# Design review: a minibinder for a PsbP C-terminal domain-containing protein

The target is a PsbP C-terminal domain-containing protein from a Verrucomicrobiae bacterium, possibly a single domain of it.

Target sequence: MSSRRTAFLAATLAATSILPMSAQENRIALGASGLSVVLPSHWRRSDQADHRGEGTFGAFQSQDRTSSWFLSEAKADSQADMSSIMEGVVKNFESAFRVNRIGEMRNGTLADSVAVFTTLEAELRSATNSDTIPFRFYLAVLDTGESLYLIQASVQAPVRPEREKEVLAMMRSLRRIAR

Starting binder, 74 residues: DELSLFDYLQIILILLFILAILQYYFKKNPPDDDDDDEEEKIKELYREYLEEIKELYKKLLKAYLKEEEEEEEV

Predicted structure:
């Protein structure tokens, strides 16, 4: 007398029409800035600089170590002329690096806030010879009405289109966090 | 605690931004025409920031060279 009880209950009729799990954005809060950004795949938070940025709210690098994206705050008390600030940033780049090209300064919006954009092509020179480390920088000054922010993204040249698209997409993805 | 090229680059870029904000502030609030001592102190402050950036730049280049060259390990 062998009994194999065969309870084949199709017990799992989970007729949960599962929400379509679309590709999830990796949206990251940028410290206490009240802003957030979408981090592309194959990008990671850089925490090794960890020089507690006075005013640093985000630092990210691509996995292939060719590209970076930073957010910094300036504690400014008055509404600033962002074009004048960007001109100052560009002048300081010229003092620090060999700047080969300065892009047209453009006005726009980020995170529903007024912003000014430009690009730079610049070279870091090797100390040992004439070799250089060329970069393209993507700069934006953003005025939220409460603070000024600078976004500084870089892509090592030759600029791969994918890396450029990623840093620009990160910039455009900036959004205020709901209160 | 090995800092990469991008770690030094990040610090340099932040300092360039801070410097630009300071320059903007003092352009909006200049010292009086007859206060040469204040103007000279502001120029000295700018020089100090630029020297720090230059020192970081040297470290950046050293980090780059180490990443490109093989080092003998003992």
């Amino acid at each position: 007398m062998s009994s194999r009880r065969t309870a084949f209950l199709a017990a799992t009729l989970a007729a949960t029409s599962i929400l379509p799990m679309s590709a999830q954005e990796n949206r990251i809060a940028l410290g206490a800035s009240g802003l957030s950004v979408v981090l592309p795949s194959h990008w990671r938070r850089s925490d090794q600089a960890d020089h507690r940025g006075e005013g640093t709210f985000g630092a990210f690098q691509s996995q292939d170590r060719t590209s970076s994206w930073f957010l910094s705050e300036a504690k400014a008390d008055s509404q600033a002329d962002m074009s004048s600030i960007m001109e100052g940033v560009v002048k300081n780049f010229e003092s620090a690096f060999r700047v080969n090209r300065i892009g047209e300064m453009r006005n726009g919006t980020l995170a529903d806030s007024v912003a000014v954009f430009t690009t730079l092509e610049a070279e870091l020179r090797s100390a040992t010879n004439s070799d250089t480390i060329p970069f393209r920088f993507y700069l934006a000054v953003l005025d939220t009405g409460e603070s000024l922010y600078l976004i500084q993204a870089s892509v090592q040249a030759p600029v791969r289109p994918e890396r450029e698209k990623e840093v620009l997409a990160m910039m455009r993805s900036l959004r205020r966090i709901a209160r | 605690d090995e800092l990469s090229l991008f770690d030094y680059l990040q610090i340099i870029l932040i300092l360039l931004f801070i410097l630009a904000i300071l320059q903007y502030y003092f352009k909006k609030n200049p010292p009086d025409d007859d206060d040469d001592d204040e103007e000279e102190k502001i120029k000295e402050l700018y020089r100090e920031y630029l020297e720090e950036i230059k020192e970081l730049y040297k470290k950046l280049l050293k980090a780059y060279l180490k990443e490109e060259e093989e080092e003998e390990e003992v």

The binder's first helix lies across the target's strands, from Gln61 and Phe135 past Phe70 to Ala74, and alongside the target helix bearing Ile85, Asn92 and Phe93. Its second helix meets the target around Leu124 and Ile133.

All structures and binding effects here are computed predictions, not laboratory measurements. Each variant changes the parent, the best design so far, and is compared with it.

## 1. L19V

The binder's Leu19, in the first helix, rests against the target's Asn92. With valine there, computed binding holds steady and the parent stays. The shorter side chain only grazes Asn92, suggesting that this contact contributes little.

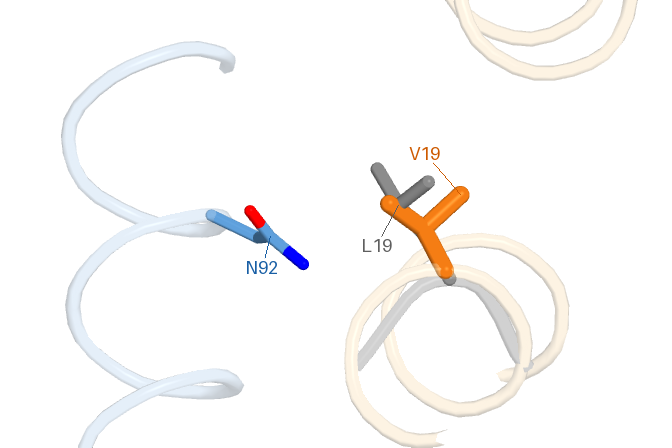
L19V beside the target's Asn92, with the old side chain gray, the new one orange and target residues blue. Only one of the repeated predictions is pictured each time, with dashes for its possible hydrogen bonds; some don't hold up in repeat predictions, and the text doesn't count them.

## 2. L13N

The binder's Leu13 sits among the target's Phe70, Phe93, Phe137 and Gln152. The predicted effect of asparagine is negative, so the change is dropped. Asn13 hydrogen-bonds to Gln152 but loses Phe93 and Phe137. It is probably too short to offer its amide while also filling this aromatic pocket.

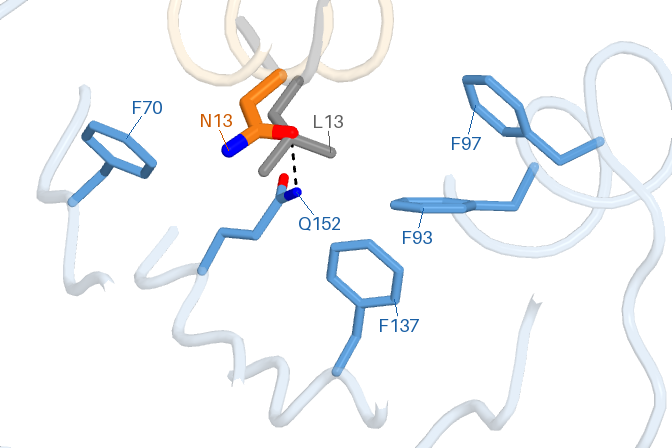
L13N with the target's Phe70, Phe93, Phe97, Phe137 and Gln152.

## 3. I14T

Ile14 of the binder makes only glancing contact with the target's Thr56, Ser72 and Gln152. Computed binding goes up with threonine, and this variant becomes the parent. Thr14 hydrogen-bonds to Thr56, so a small hydroxyl side chain seems to suit this polar patch. Further along, the binder's Tyr25 gains contact with the target's Ala76 and Asp77.

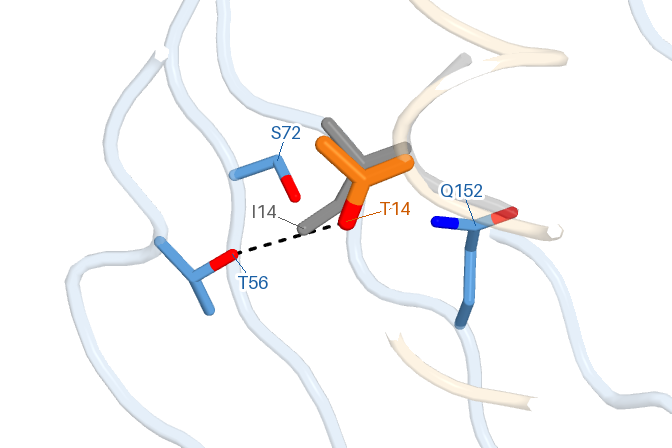
I14T with the target's Thr56, Ser72 and Gln152.

## 4. L3I

Leu3, in the binder's opening loop, lies against the target's Gln48. Isoleucine is predicted to be harmless but no improvement, and is not kept. Ile3 has no stable target contact, which suggests that this one is dispensable.

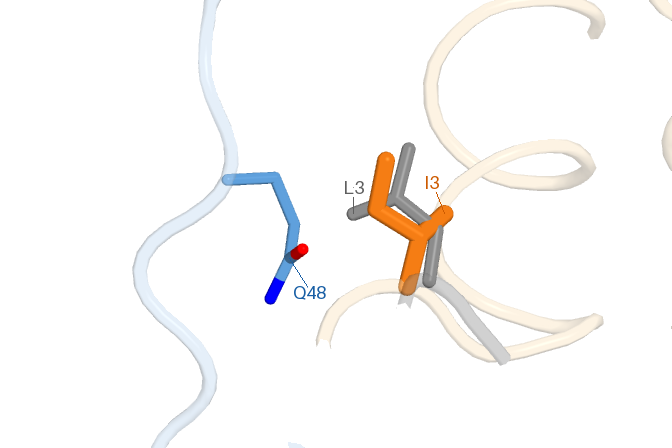
L3I near the target's Gln48.

## 5. L3S, Q10M and I21F

In the parent, Leu3 touches the target's Gln48, Gln10 touches Phe70, and Ile21 touches Ala74 and Ile85. The variant is predicted to bind far worse and is discarded.

Ser3 only brushes Gln48, while Met10 adds Gln48 and Ala59. Phe21 trades Ile85 for Ala76 and Leu148, and the binder's Tyr25 loses Ala76 and Asp77. The large ring may crowd out Tyr25, though its effect is not isolated.

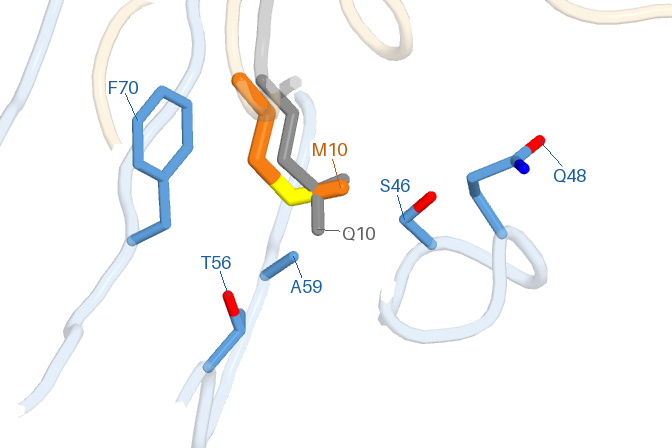
Q10M with the target's Ser46, Gln48, Thr56, Ala59 and Phe70.

## 6. F6Y, A20Q and Q23V

The binder's Phe6 nestles among the target's Gln61, Arg65 to Ser68, and Phe135. Ala20 faces the target's Gly88 and Val89, and Gln23 hydrogen-bonds to its Asn92. Computed binding falls sharply, and the parent stands.

Tyr6 adds hydrogen bonds to the target backbone and Gln156, but Val23 loses Asn92. Gln20 puts a long side chain against the target helix, and the binder's Tyr24 loses some contact with Asp81 and Ser84. Crowding or the missing Asn92 bond could be responsible.

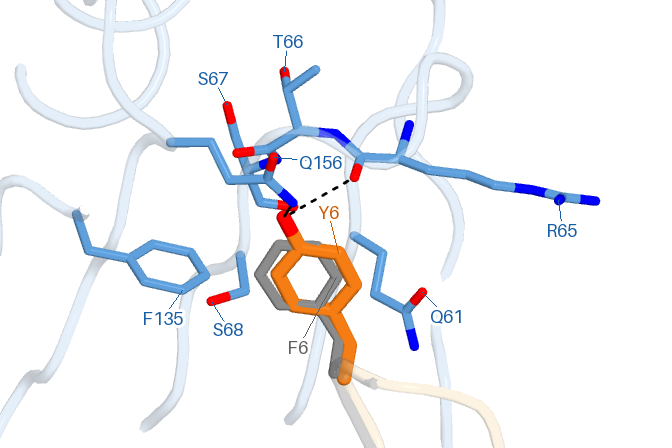
F6Y with the target's Gln61, Arg65, Thr66, Ser67, Ser68, Phe135 and Gln156.

## 7. Y64M

Tyr64, on the binder's second helix, leans on the target's Ile133. Methionine is predicted to be harmful, so tyrosine stays. Met64 keeps Ile133 and adds Arg125 and Ser126, yet the binder's distant Tyr25 loses Ala76 and Asp77. A rigid ring may seat the binder better, but the local contacts do not explain the decline.

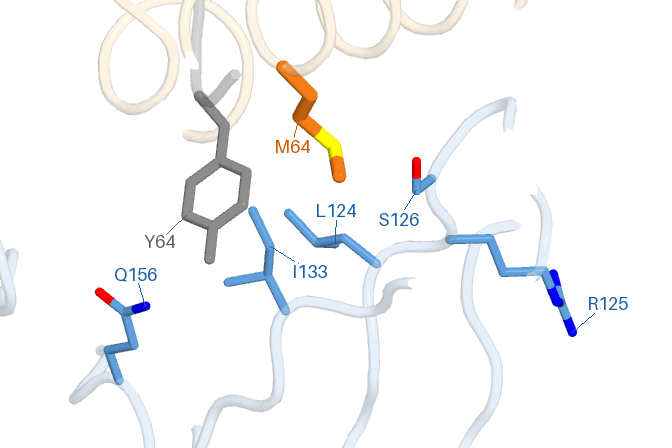
Y64M with the target's Leu124, Arg125, Ser126, Ile133 and Gln156.

## 8. I21V

The binder's Ile21 contacts the target's Ala74 and Ile85. With valine, the design is predicted to bind better and becomes the parent. Val21 keeps both partners and adds Leu148. The binder's Phe17 also reaches Leu148, and its Thr14 meets Ser72. Removing a methyl group probably lets the helix settle more snugly.

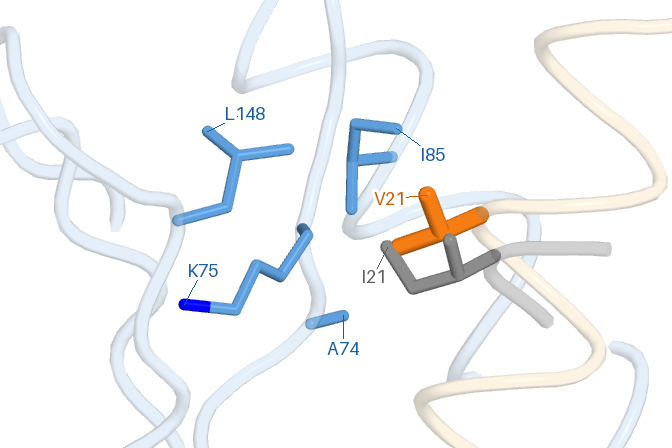
I21V with the target's Ala74, Lys75, Ile85 and Leu148.

## 9. L3F, L16V and A20G

Leu3 has no stable contact in this parent. Leu16 lies against the target's Asn92, Phe93 and Ala96, and Ala20 against Gly88 and Val89. The predicted effect is strongly negative, and none of the changes is kept.

Phe3 reaches Gln48, Val16 exchanges Ala96 for Val89, and Gly20 hardly meets the target. Both glycine and valine favor helices less than the residues they replace, so weaker packing and a less stable helix may share the blame.

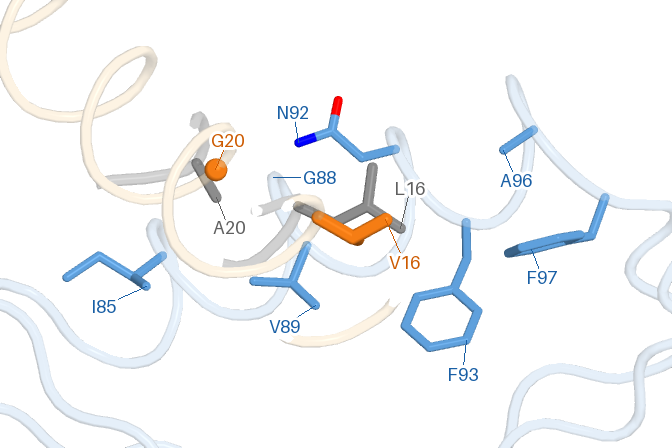
L16V and A20G with the target's Ile85, Gly88, Val89, Asn92, Phe93, Ala96 and Phe97.

## 10. L61I

Leu61, on the binder's second helix, touches the target's Arg125. Isoleucine leaves computed binding about level, so the parent is retained. Ile61 contacts Ser126 instead, apparently an even exchange at the interface's edge.

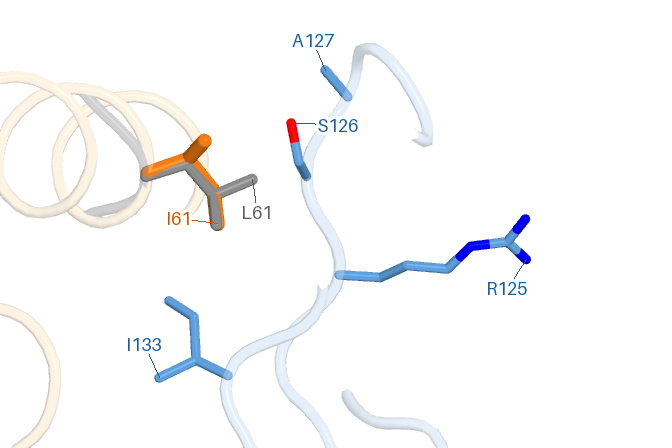
L61I with the target's Arg125, Ser126, Ala127 and Ile133.

## 11. L3S

The binder's Leu3, still without a steady partner, becomes serine. The predicted effect is neutral, and leucine stays. Ser3 makes no lasting contact either. Although the parent differs, this points to the changes at positions 10 and 21 as the likelier trouble in variant 5.

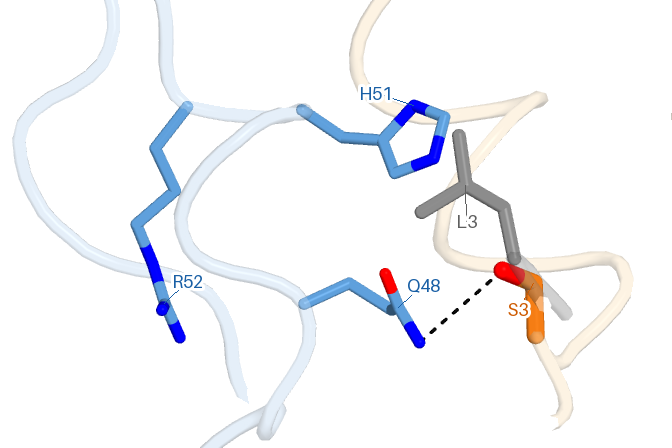
L3S near the target's Gln48, His51 and Arg52.

## 12. Q10R, L13Q and L65N

The binder's Gln10 hydrogen-bonds to the target's Thr56 and touches Phe70. Leu13 occupies the aromatic pocket beside Gln152, and Leu65 grazes the target's Asp131. Together the changes are predicted to be helpful, and all pass into the new parent.

Arg10 hydrogen-bonds to the backbone of Gln48 and lies along Ala59 and Phe70. Gln13 hydrogen-bonds to Gln152 while keeping Phe70, Phe93 and Phe137, so its extra methylene may supply the reach that asparagine lacked. Asn65 has no stable contact. The gain cannot be assigned to any one change.

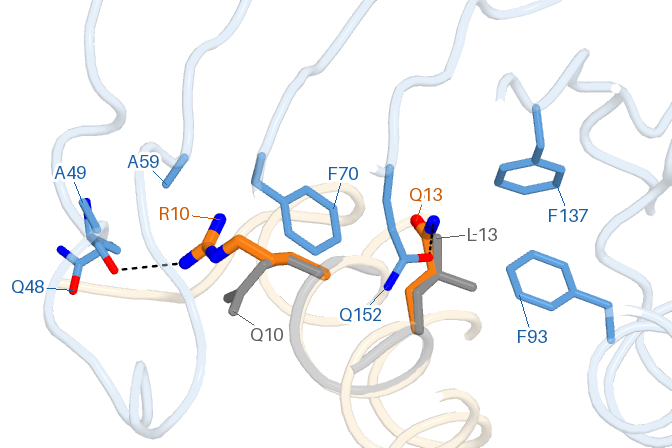
L13Q and Q10R with the target's Gln48, Ala49, Ala59, Phe70, Phe93, Phe137 and Gln152.

## 13. R10I, Y25I and L61Y

The binder's Arg10 and Tyr25 hydrogen-bond to the target backbone at Gln48 and Ser78, respectively, and Tyr25 also touches Ala76. Leu61 rests on the target's Arg125 and Ser126. Computed binding goes down steeply, leaving the parent in place.

Ile10 keeps Ala59 and Phe70 but cannot hydrogen-bond through its side chain, and Ile25 only brushes Lys75. Tyr61 gains backbone hydrogen bonds around Arg125. These apparently cannot make up for losing anchors along the first helix, though the effects are not separated.

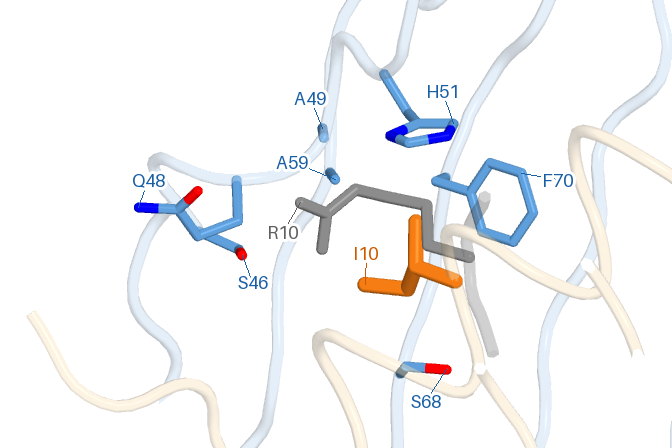
R10I with the target's Ser46, Gln48, Ala49, His51, Ala59, Ser68 and Phe70.

## 14. I12V

The binder's Ile12 makes only faint contact with the target's Phe97. With valine, the design is predicted to bind far worse, so isoleucine stays. Val12 has no steady partner, and the binder's Leu16 also loses Phe97. Ile12 may support the neighboring packing, but these small shifts do not fully explain so large a drop.

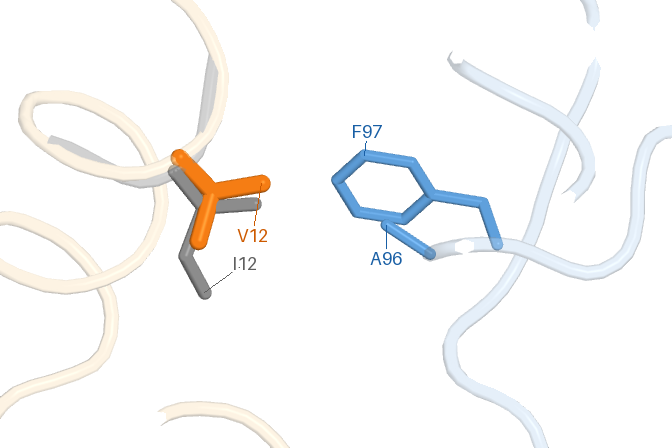
I12V near the target's Ala96 and Phe97.

## 15. I18R

Ile18 of the binder skims the target's Glu73. Computed binding is essentially unchanged with arginine, which is not adopted. Arg18 hydrogen-bonds to the backbone of Glu54 and Glu73 and touches Ala74, while the binder's Gln13 trades Phe137 for Phe97. The new bonds may merely repay the cost of ordering and desolvating a long, charged side chain.

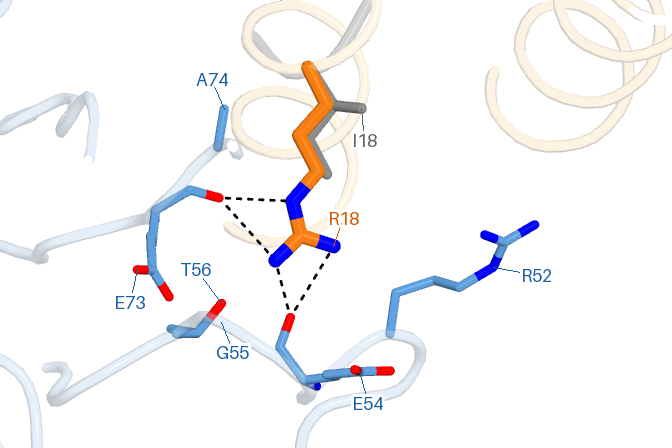
I18R with the target's Arg52, Glu54, Gly55, Thr56, Glu73 and Ala74.

## The resulting design

Variant 12 is the best overall, carrying Q10R, L13Q, I14T, I21V and L65N. It is predicted to bind far better than the starting design, and its interface is modelled with confidence.

Final sequence: DELSLFDYLRIIQTLLFILAVLQYYFKKNPPDDDDDDEEEKIKELYREYLEEIKELYKKLLKAYNKEEEEEEEV

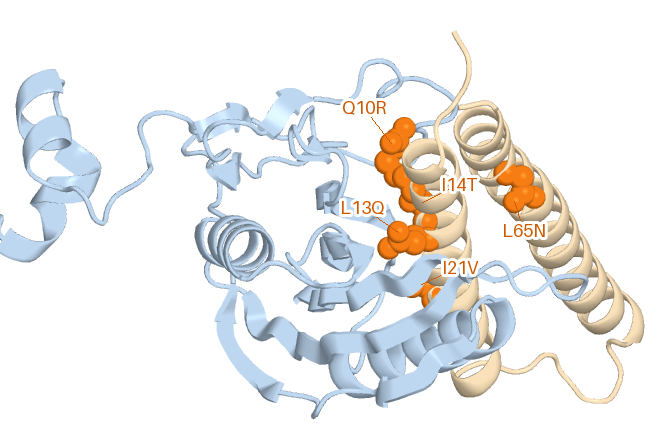
The final complex, with the target pale blue, the binder pale orange and side chains that differ from the start as orange spheres.

## What this target wants

The predictions favor a long helix with hydrophobic contacts along the site. The binder's Phe6 and Leu9 cover the target's Phe135, Leu16 meets Phe93 and Phe97, Phe17 meets Leu148 and Leu150, and Tyr24 meets Ile85. Beside the target's Ile85 and Gly88, they favor compact side chains: valine at binder position 21 and, less certainly, alanine at 20.

Polar groups are favored where they reach a partner. The clearest case is the binder's Thr14, by the target's Thr56 and Ser72. Arg10 bonding to Gln48, Gln13 to Gln152, Gln23 to Asn92 and Tyr25 to Ser78 are supported only by combined changes.

The predictions argue against asparagine at binder position 13, valine at 12 and methionine in place of Tyr64. With less certainty, they also disfavor a large ring at 21, glycine or glutamine at 20, and purely hydrophobic replacements at 10, 23 and 25. Positions 3, 18, 19 and 61 tolerate the single changes tried. Added contacts alone do not reliably improve predicted binding.